Designing a minibinder against a VapC family toxin

This site on a bacterial VapC family toxin, from a type II toxin-antitoxin system, poses a mixed chemical problem. Its strand edges offer backbone hydrogen bonds, while the surrounding helices put hydrophobic side chains beside charged ones. A 65-residue minibinder has to match both with a short strand and two helices.

The target sequence is: MVEFLRDSADTAKALKTIKPENLAISAVTRMELLVGAWNNAEIRKIEKSLDAIQEIAISEDISAKAIDLIRKYAKSHGLKIPDAIIAATAMDQSVELFTYNVRDFKFIKGLNLYSV

The starting binder is: QRSLILLAASSDPSDRHKILYTLVELAIEAKKKDDDDDEELEKFKKKLKARIKKAKKEEKKKKKQ

The predicted pose of the binder on its target:
């Protein structure tokens, strides 16, 4: 029953109460955003939008956690490699994960999803 | 100590555009006093909104077939 435009306005309002220095993306998320750009002008705008936001690198521990998540959930729930690395990043850093596609992550034990 | 929230786009192209739309909005809010940057980001935000709407329509067509 939820429309993106209504959810986007509510979500943007909620996220605006969180300062940019308290937001982060994984390296995988940065790569997914850049791959989706249509041209170099869009790449520059994406990078500009990320200026104030931290990036969390894929550490050795994050890599190991992501492999464990794939072992557990790839066949049972269709967990994809990028999503496993994203979840592993949140779990390794002990932080909440925000996503518009909660169904892609909600089955992962030990992962805390941010809710508005 | 500060709480950190990890923003994520799944591999779904629609989710990438939704996360980008949100990020562009946050950047515009942070840079209100720079009119040139705001104008370019506002144009990009409109393009992302159109892409999200188009992807939703295409998804509905595939389900009907």
């Amino acid at each position: 029953m939820v429309e993106f435009l209504r959810d986007s306005a509510d979500t943007a309002k909620a996220l605006k109460t969180i300062k940019p220095e308290n937001l982060a993306i994984s390296a995988v998320t940065r790569m997914e955003l850049l791959v989706g750009a249509w041209n170099n002008a869009e790449i520059r705008k994406i990078e500009k939008s990320l200026d104030a936001i931290q990036e969390i690198a894929i550490s050795e521990d994050i890599s190991a956690k992501a492999i464990d998540l794939i072992r557990k959930y790839a066949k049972s729930h269709g967990l994809k490699i990028p999503d496993a690395i994203i979840a592993a990043t949140a779990m390794d850093q002990s932080v909440e994960l925000f996503t518009y596609n909660v169904r892609d992550f909600k089955f992962i034990k030990g992962l805390n999803l941010y809710s508005v | 100590q500060r709480s950190l929230i990890l923003l994520a786009a799944s591999s779904d192209p629609s989710d990438r555009h939704k996360i980008l739309y949100t990020l562009v909005e946050l950047a515009i809010e942070a840079k209100k006093k720079d009119d040139d940057d705001d104008e370019e980001l506002e144009k990009f935000k409109k393009k992302l909104k159109a892409r999200i709407k188009k992807a939703k329509k295409e998804e509905k067509k595939k389900k009907k077939q």

All structures and binding effects here are computed, and none has been tested experimentally. Substitutions are always in the binder, and each design is built from and compared with the best design so far.

Asp12Tyr/Lys56Trp changes a loop residue that grazes target Asn101 and a second-helix residue that grazes target Glu3. With this pair, we see steady predicted binding. Tyr12 brushes target Asp104 and Trp56 rests on target Met1, contacts that seem too peripheral to matter. Neither is kept.

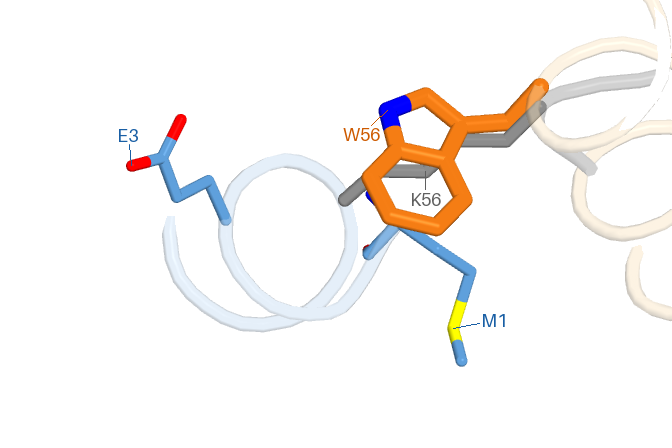
Lys56Trp is shown near target Met1 and Glu3, with the old side chain gray, the new one orange and target residues blue. Throughout, dashed lines are the polar contacts of just the one model drawn; some don't hold up in repeat predictions, and the text doesn't count them.

Arg2Pro/Leu7Gly flanks the binder's strand. Arg2 lies loosely by target Glu21 and Asn22, while Leu7 packs against target Leu15, Leu23 and Phe98 and pairs with the Ala24 backbone. Predicted binding is higher, and this becomes the best design so far. Pro2 sits on target Ala24, and the Gly7 backbone hydrogen-bonds to target Phe98 and Thr99.

The strand has also slipped by one residue. Binder Leu4 now pairs with target Asn22 and Ala24, binder Ile5 enters the target pocket lined by Ala24, Ala90 and Leu97, and binder Leu6 takes over target Leu15 and Phe98. This register may fit better, though neither substitution can be credited alone.

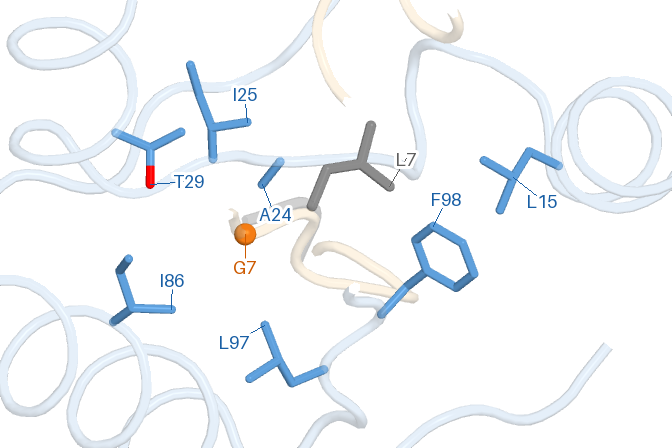
Leu7Gly is shown with target Leu15, Ala24 and Phe98.

Ser11Glu/Glu25Ser alters a loop serine skimming target Asp104 and a first-helix glutamate against target Ala12. The binder is expected to bind equally well, and the pair is dropped. Glu11 reaches target Lys80 while Ser25 has no lasting partner, so gain and loss may cancel.

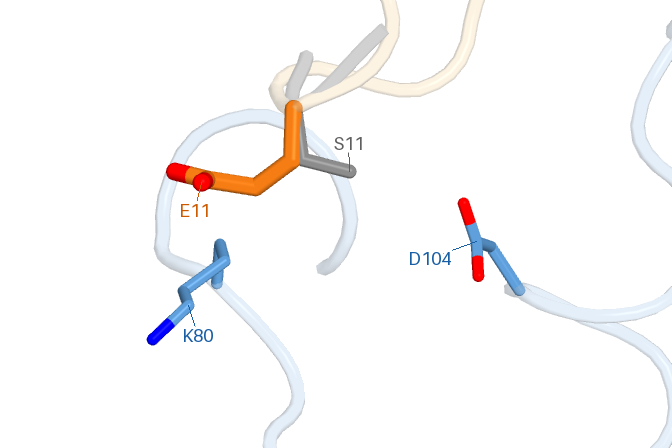
Ser11Glu is shown with target Lys80 and Asp104.

Leu4Val/Phe44Trp replaces a strand leucine touching target Leu23, Glu96, Phe98 and Tyr114, and a second-helix ring lying across target Glu42, Lys45 and Ile46. Modeled affinity is compromised. Val4 keeps the backbone pairing but packs only against target Ile18 and Tyr114, and Trp44 loses target Ile46. Poorer hydrophobic packing at either site could be responsible.

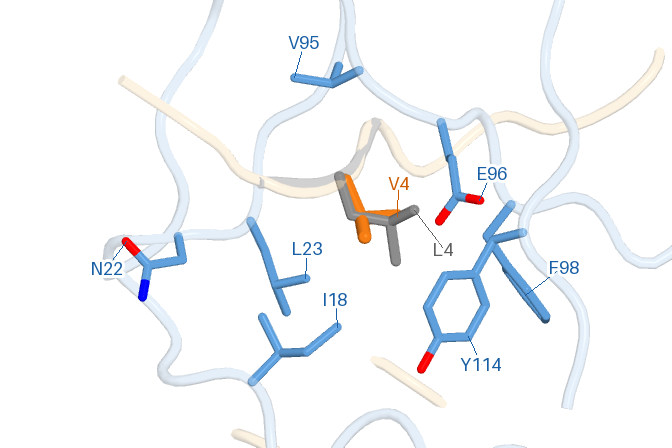
Leu4Val is shown with target Ile18, Leu23, Phe98 and Tyr114.

In the first helix, Leu20Ala/Thr22Leu changes a leucine resting on target Ile46 and a threonine hydrogen-bonded to target Tyr100. Predicted binding holds steady, and the pair is not adopted. Ala20 only grazes target Leu33, whereas Leu22 nestles among target Thr11, Ala12, Leu15 and Phe98. The new packing plausibly offsets what is lost.

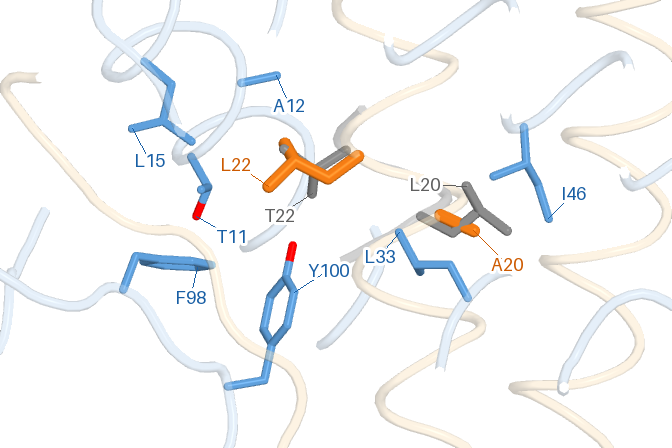
Thr22Leu and Leu20Ala are shown with target Leu15, Leu33, Ile46, Phe98 and Tyr100.

Ile5Leu/Asp12Ser changes the strand residue enclosed by target Ala24, Ala90, Val95 and Leu97, and the loop aspartate near target Asn101. Computed binding is about the same, so neither is retained. Leu5 trades target Val95 for Ile25, Ile86 and Thr89, and Ser12 stays marginal. The pocket apparently accepts either aliphatic shape.

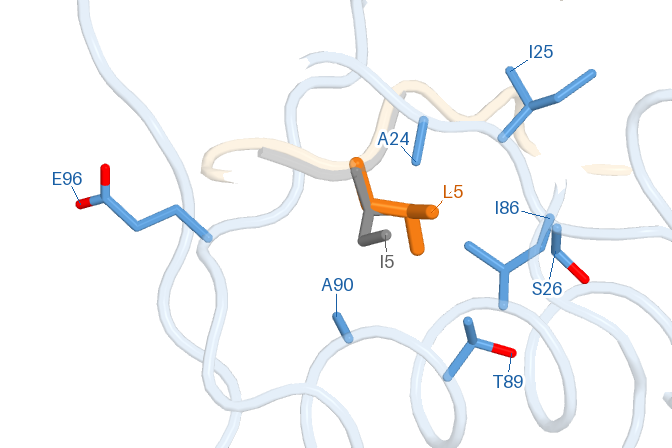
Ile5Leu is shown with target Ala24, Ile25, Ile86, Thr89 and Ala90.

Ala27Ile/Phe44Ile replaces a first-helix alanine against target Ser49 and the ring over target Glu42, Lys45 and Ile46. The binder is predicted to bind worse. Ile27 meets target Ile53, Ile44 keeps only target Lys45, and binder Leu23 leaves target Leu50. One or both branched side chains may seat the helices less well.

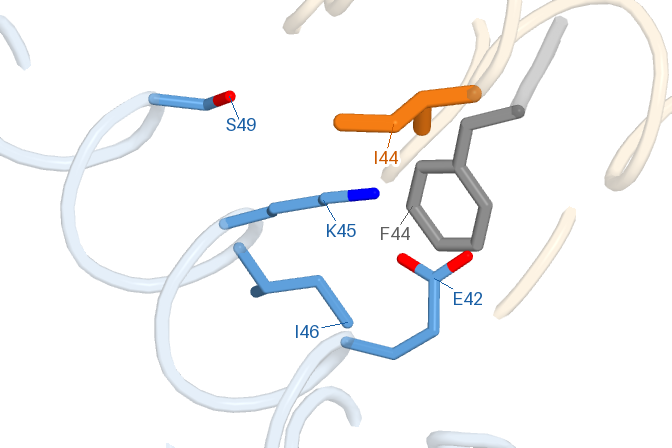
Phe44Ile is shown with target Glu42, Lys45, Ile46 and Ser49.

Ile5Leu/Leu6Gly changes the pocket isoleucine and its neighbor, which covers target Leu15 and Phe98. Predicted affinity is severely compromised. Leu5 still fills the pocket and the backbone pairing survives, but Gly6 has no side chain to pack. Since Ile5Leu is tolerated in another pairing, glycine is the likelier cause, removing hydrophobic surface and perhaps loosening the strand.

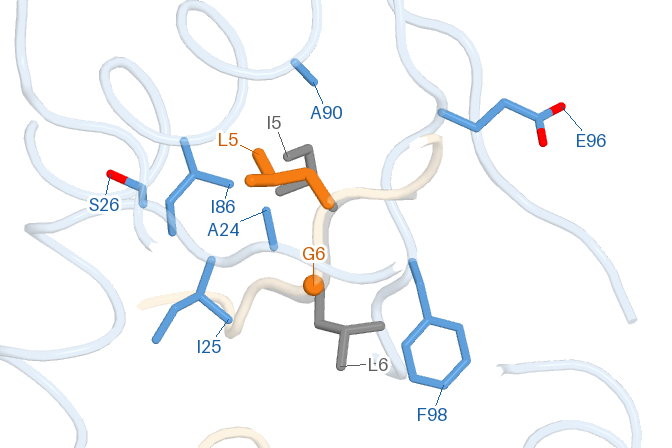
Ile5Leu and Leu6Gly are shown with target Ala24, Ile86, Ala90 and Phe98.

Ala8Gly/Phe44Leu alters a loop alanine lightly touching target Glu32, Asp83 and Ile86, plus the ring on target Glu42, Lys45 and Ile46. The models show looser binding. Gly8 makes only glancing contacts, binder Ala9 loses target Asn101 and Asp104, and Leu44 misses target Ile46. A floppier loop and thinner packing could both contribute.

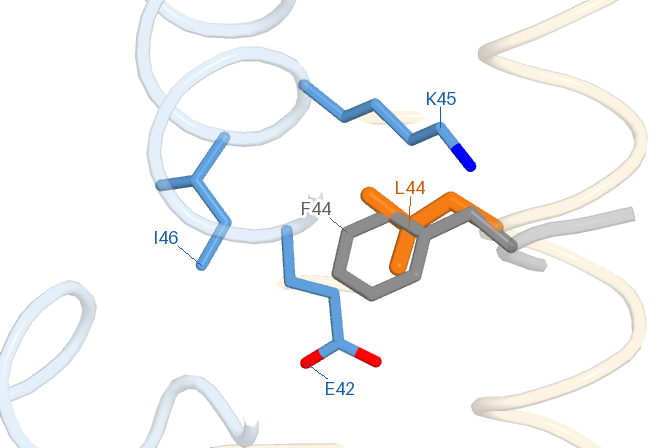
Phe44Leu is shown with target Glu42, Lys45 and Ile46.

Ile5Trp/Arg51Tyr replaces the pocket isoleucine and a second-helix arginine that lies on target Trp38 and forms a salt bridge with target Glu42. Predicted binding is far lower. Trp5 loses both the pocket packing and the backbone bonds to target Glu96 and Phe98, suggesting it is too bulky. Tyr51 keeps target Trp38 but lacks the charge for a salt bridge.

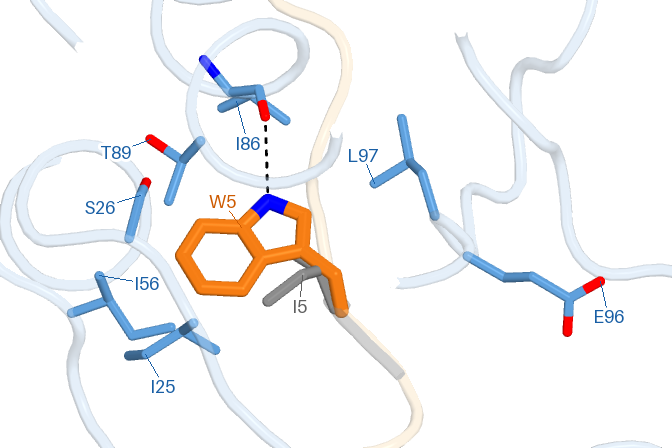
Ile5Trp is shown with target Ile25, Ile86, Glu96 and Leu97.

Leu6Asn/Arg51Tyr changes the leucine on target Leu15 and Phe98 and the arginine on target Trp38 and Glu42. This binder is expected to bind far worse. It cannot be placed reliably on the target, so no contacts explain the result. A polar amide at a hydrophobic site and the missing positive charge are both plausible causes.

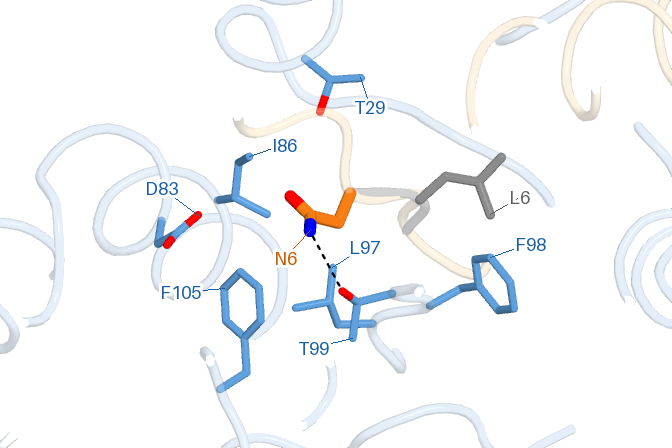
Leu6Asn is shown with target Ile86, Leu97, Phe98 and Thr99.

Leu23Val/Leu26Phe changes two first-helix leucines, the former against target Leu50 and Ile53, the latter against target Leu15 and Lys16. Modeled affinity is conserved, and the leucines stay. Val23 adds target Ser49, while Phe26 touches target Leu15, Pro20 and Leu23. This face seems tolerant of different hydrophobic shapes.

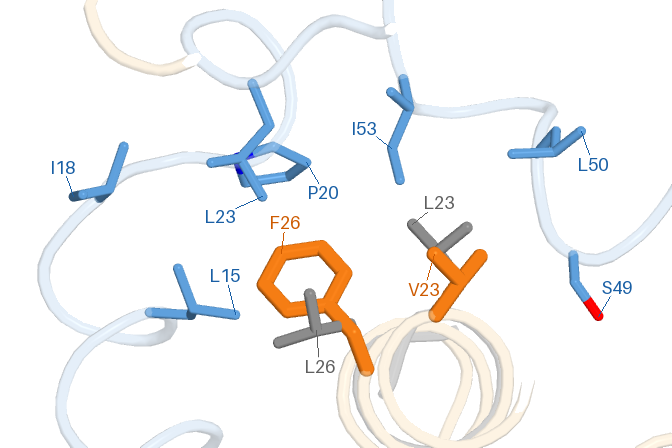
Leu26Phe and Leu23Val are shown with target Leu15, Pro20, Leu50 and Ile53.

Ile5Phe/Phe44His replaces the pocket isoleucine and the ring spanning target Glu42, Lys45 and Ile46. We see much looser predicted binding. His44 hydrogen-bonds to target Glu42 but loses Ile46. Phe5 keeps its backbone pairing and contacts the pocket broadly, while binder Leu6 loses target Leu15. Crowding or reduced hydrophobic cover may contribute, though the contacts do not fully explain so large a drop.

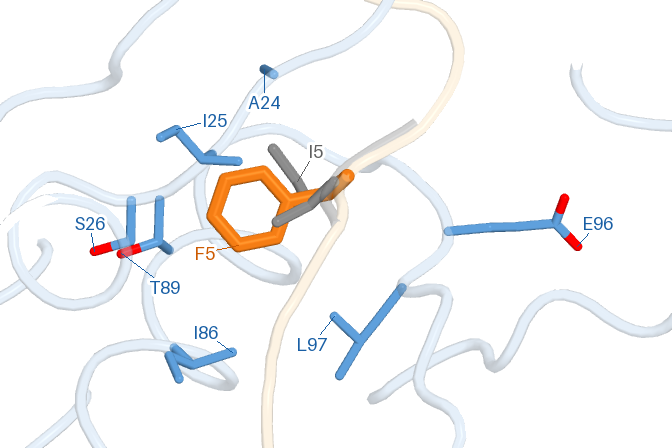
Ile5Phe is shown with target Ala24, Ile25, Ile86 and Leu97.

Ile5Gln/Arg16Asn changes the pocket isoleucine and a first-helix arginine against target Glu32. Computed binding is lower. Gln5 hydrogen-bonds to the backbone of target Ile86 and Ala90, and Asn16 shifts to target Leu33. The new bonds may not repay burying an amide, and removing a positive charge beside target Glu32 may also cost.

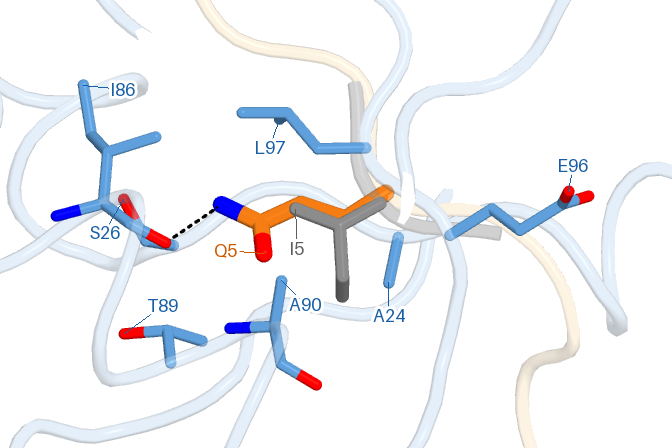
Ile5Gln is shown with target Ile86, Thr89, Ala90 and Leu97.

In the second helix, Leu41Val/Arg51Glu alters a leucine skimming target Lys45, Lys48 and Ser49, and the arginine on target Trp38 and Glu42. The binder is predicted to bind worse. Val41 has no stable contact, Glu51 keeps only target Trp38, and binder Phe44 slips off target Ile46. Replacing a salt bridge with like charges is a likely contributor.

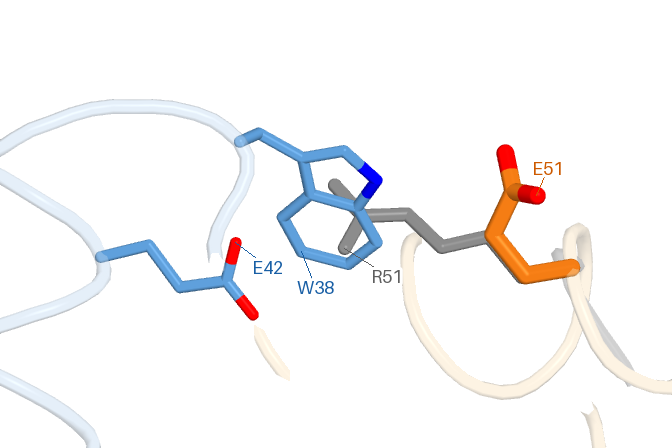
Arg51Glu is shown with target Trp38 and Glu42.

Lys18Gln/Ala27Phe changes first-helix residues resting on target Tyr100 and Ser49, respectively. Predicted affinity is improved, and both are carried forward. Gln18 stays on target Tyr100, while Phe27 covers target Lys48 and Ser49. Binder Ser10 and Asp12 also gain hydrogen bonds to target Glu32 and Asn101, although other bonds are lost. The ring's wider packing may help, but its effect is not isolated.

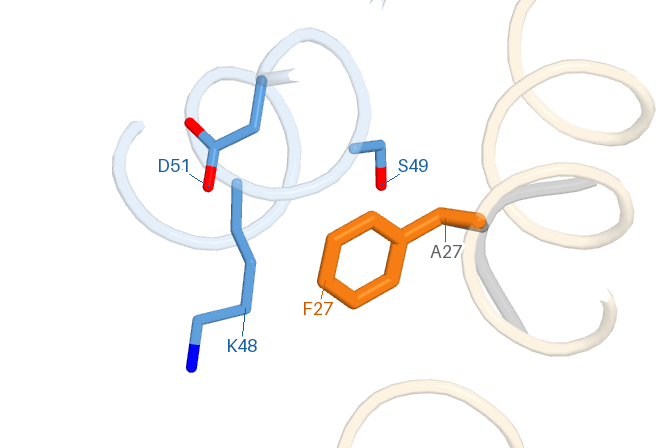
Ala27Phe is shown with target Lys48, Ser49 and Asp51.

The best design overall carries Arg2Pro/Leu7Gly/Lys18Gln/Ala27Phe. It is predicted to bind far better than the start, with a confidently modeled interface.

Its sequence is: QPSLILGAASSDPSDRHQILYTLVELFIEAKKKDDDDDEELEKFKKKLKARIKKAKKEEKKKKKQ

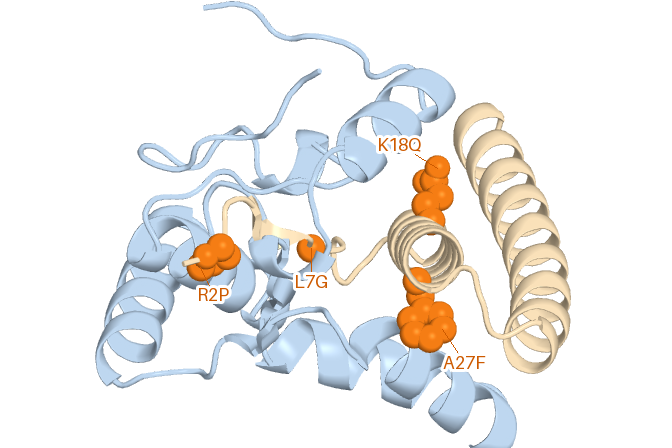
The final complex is shown with the target pale blue, the binder pale orange and side chains that differ from the start as orange spheres.

The predictions favor a binder strand, flanked by Pro2 and Gly7, that pairs with target Asn22 and Ala24 on one side and Glu96 and Phe98 on the other. They favor leucine at binder positions 4 and 6, and isoleucine or leucine at 5. In the helices, they favor hydrophobic residues at 23 and 26, Phe27 together with Gln18, Phe44 reaching target Ile46, and Arg51 joining target Trp38 and Glu42.

They disfavor aromatic or polar residues at binder position 5, glycine or asparagine at 6, and every replacement tried for Phe44 or Arg51. Because all substitutions come in pairs, these preferences are inferences, firmest where several designs agree.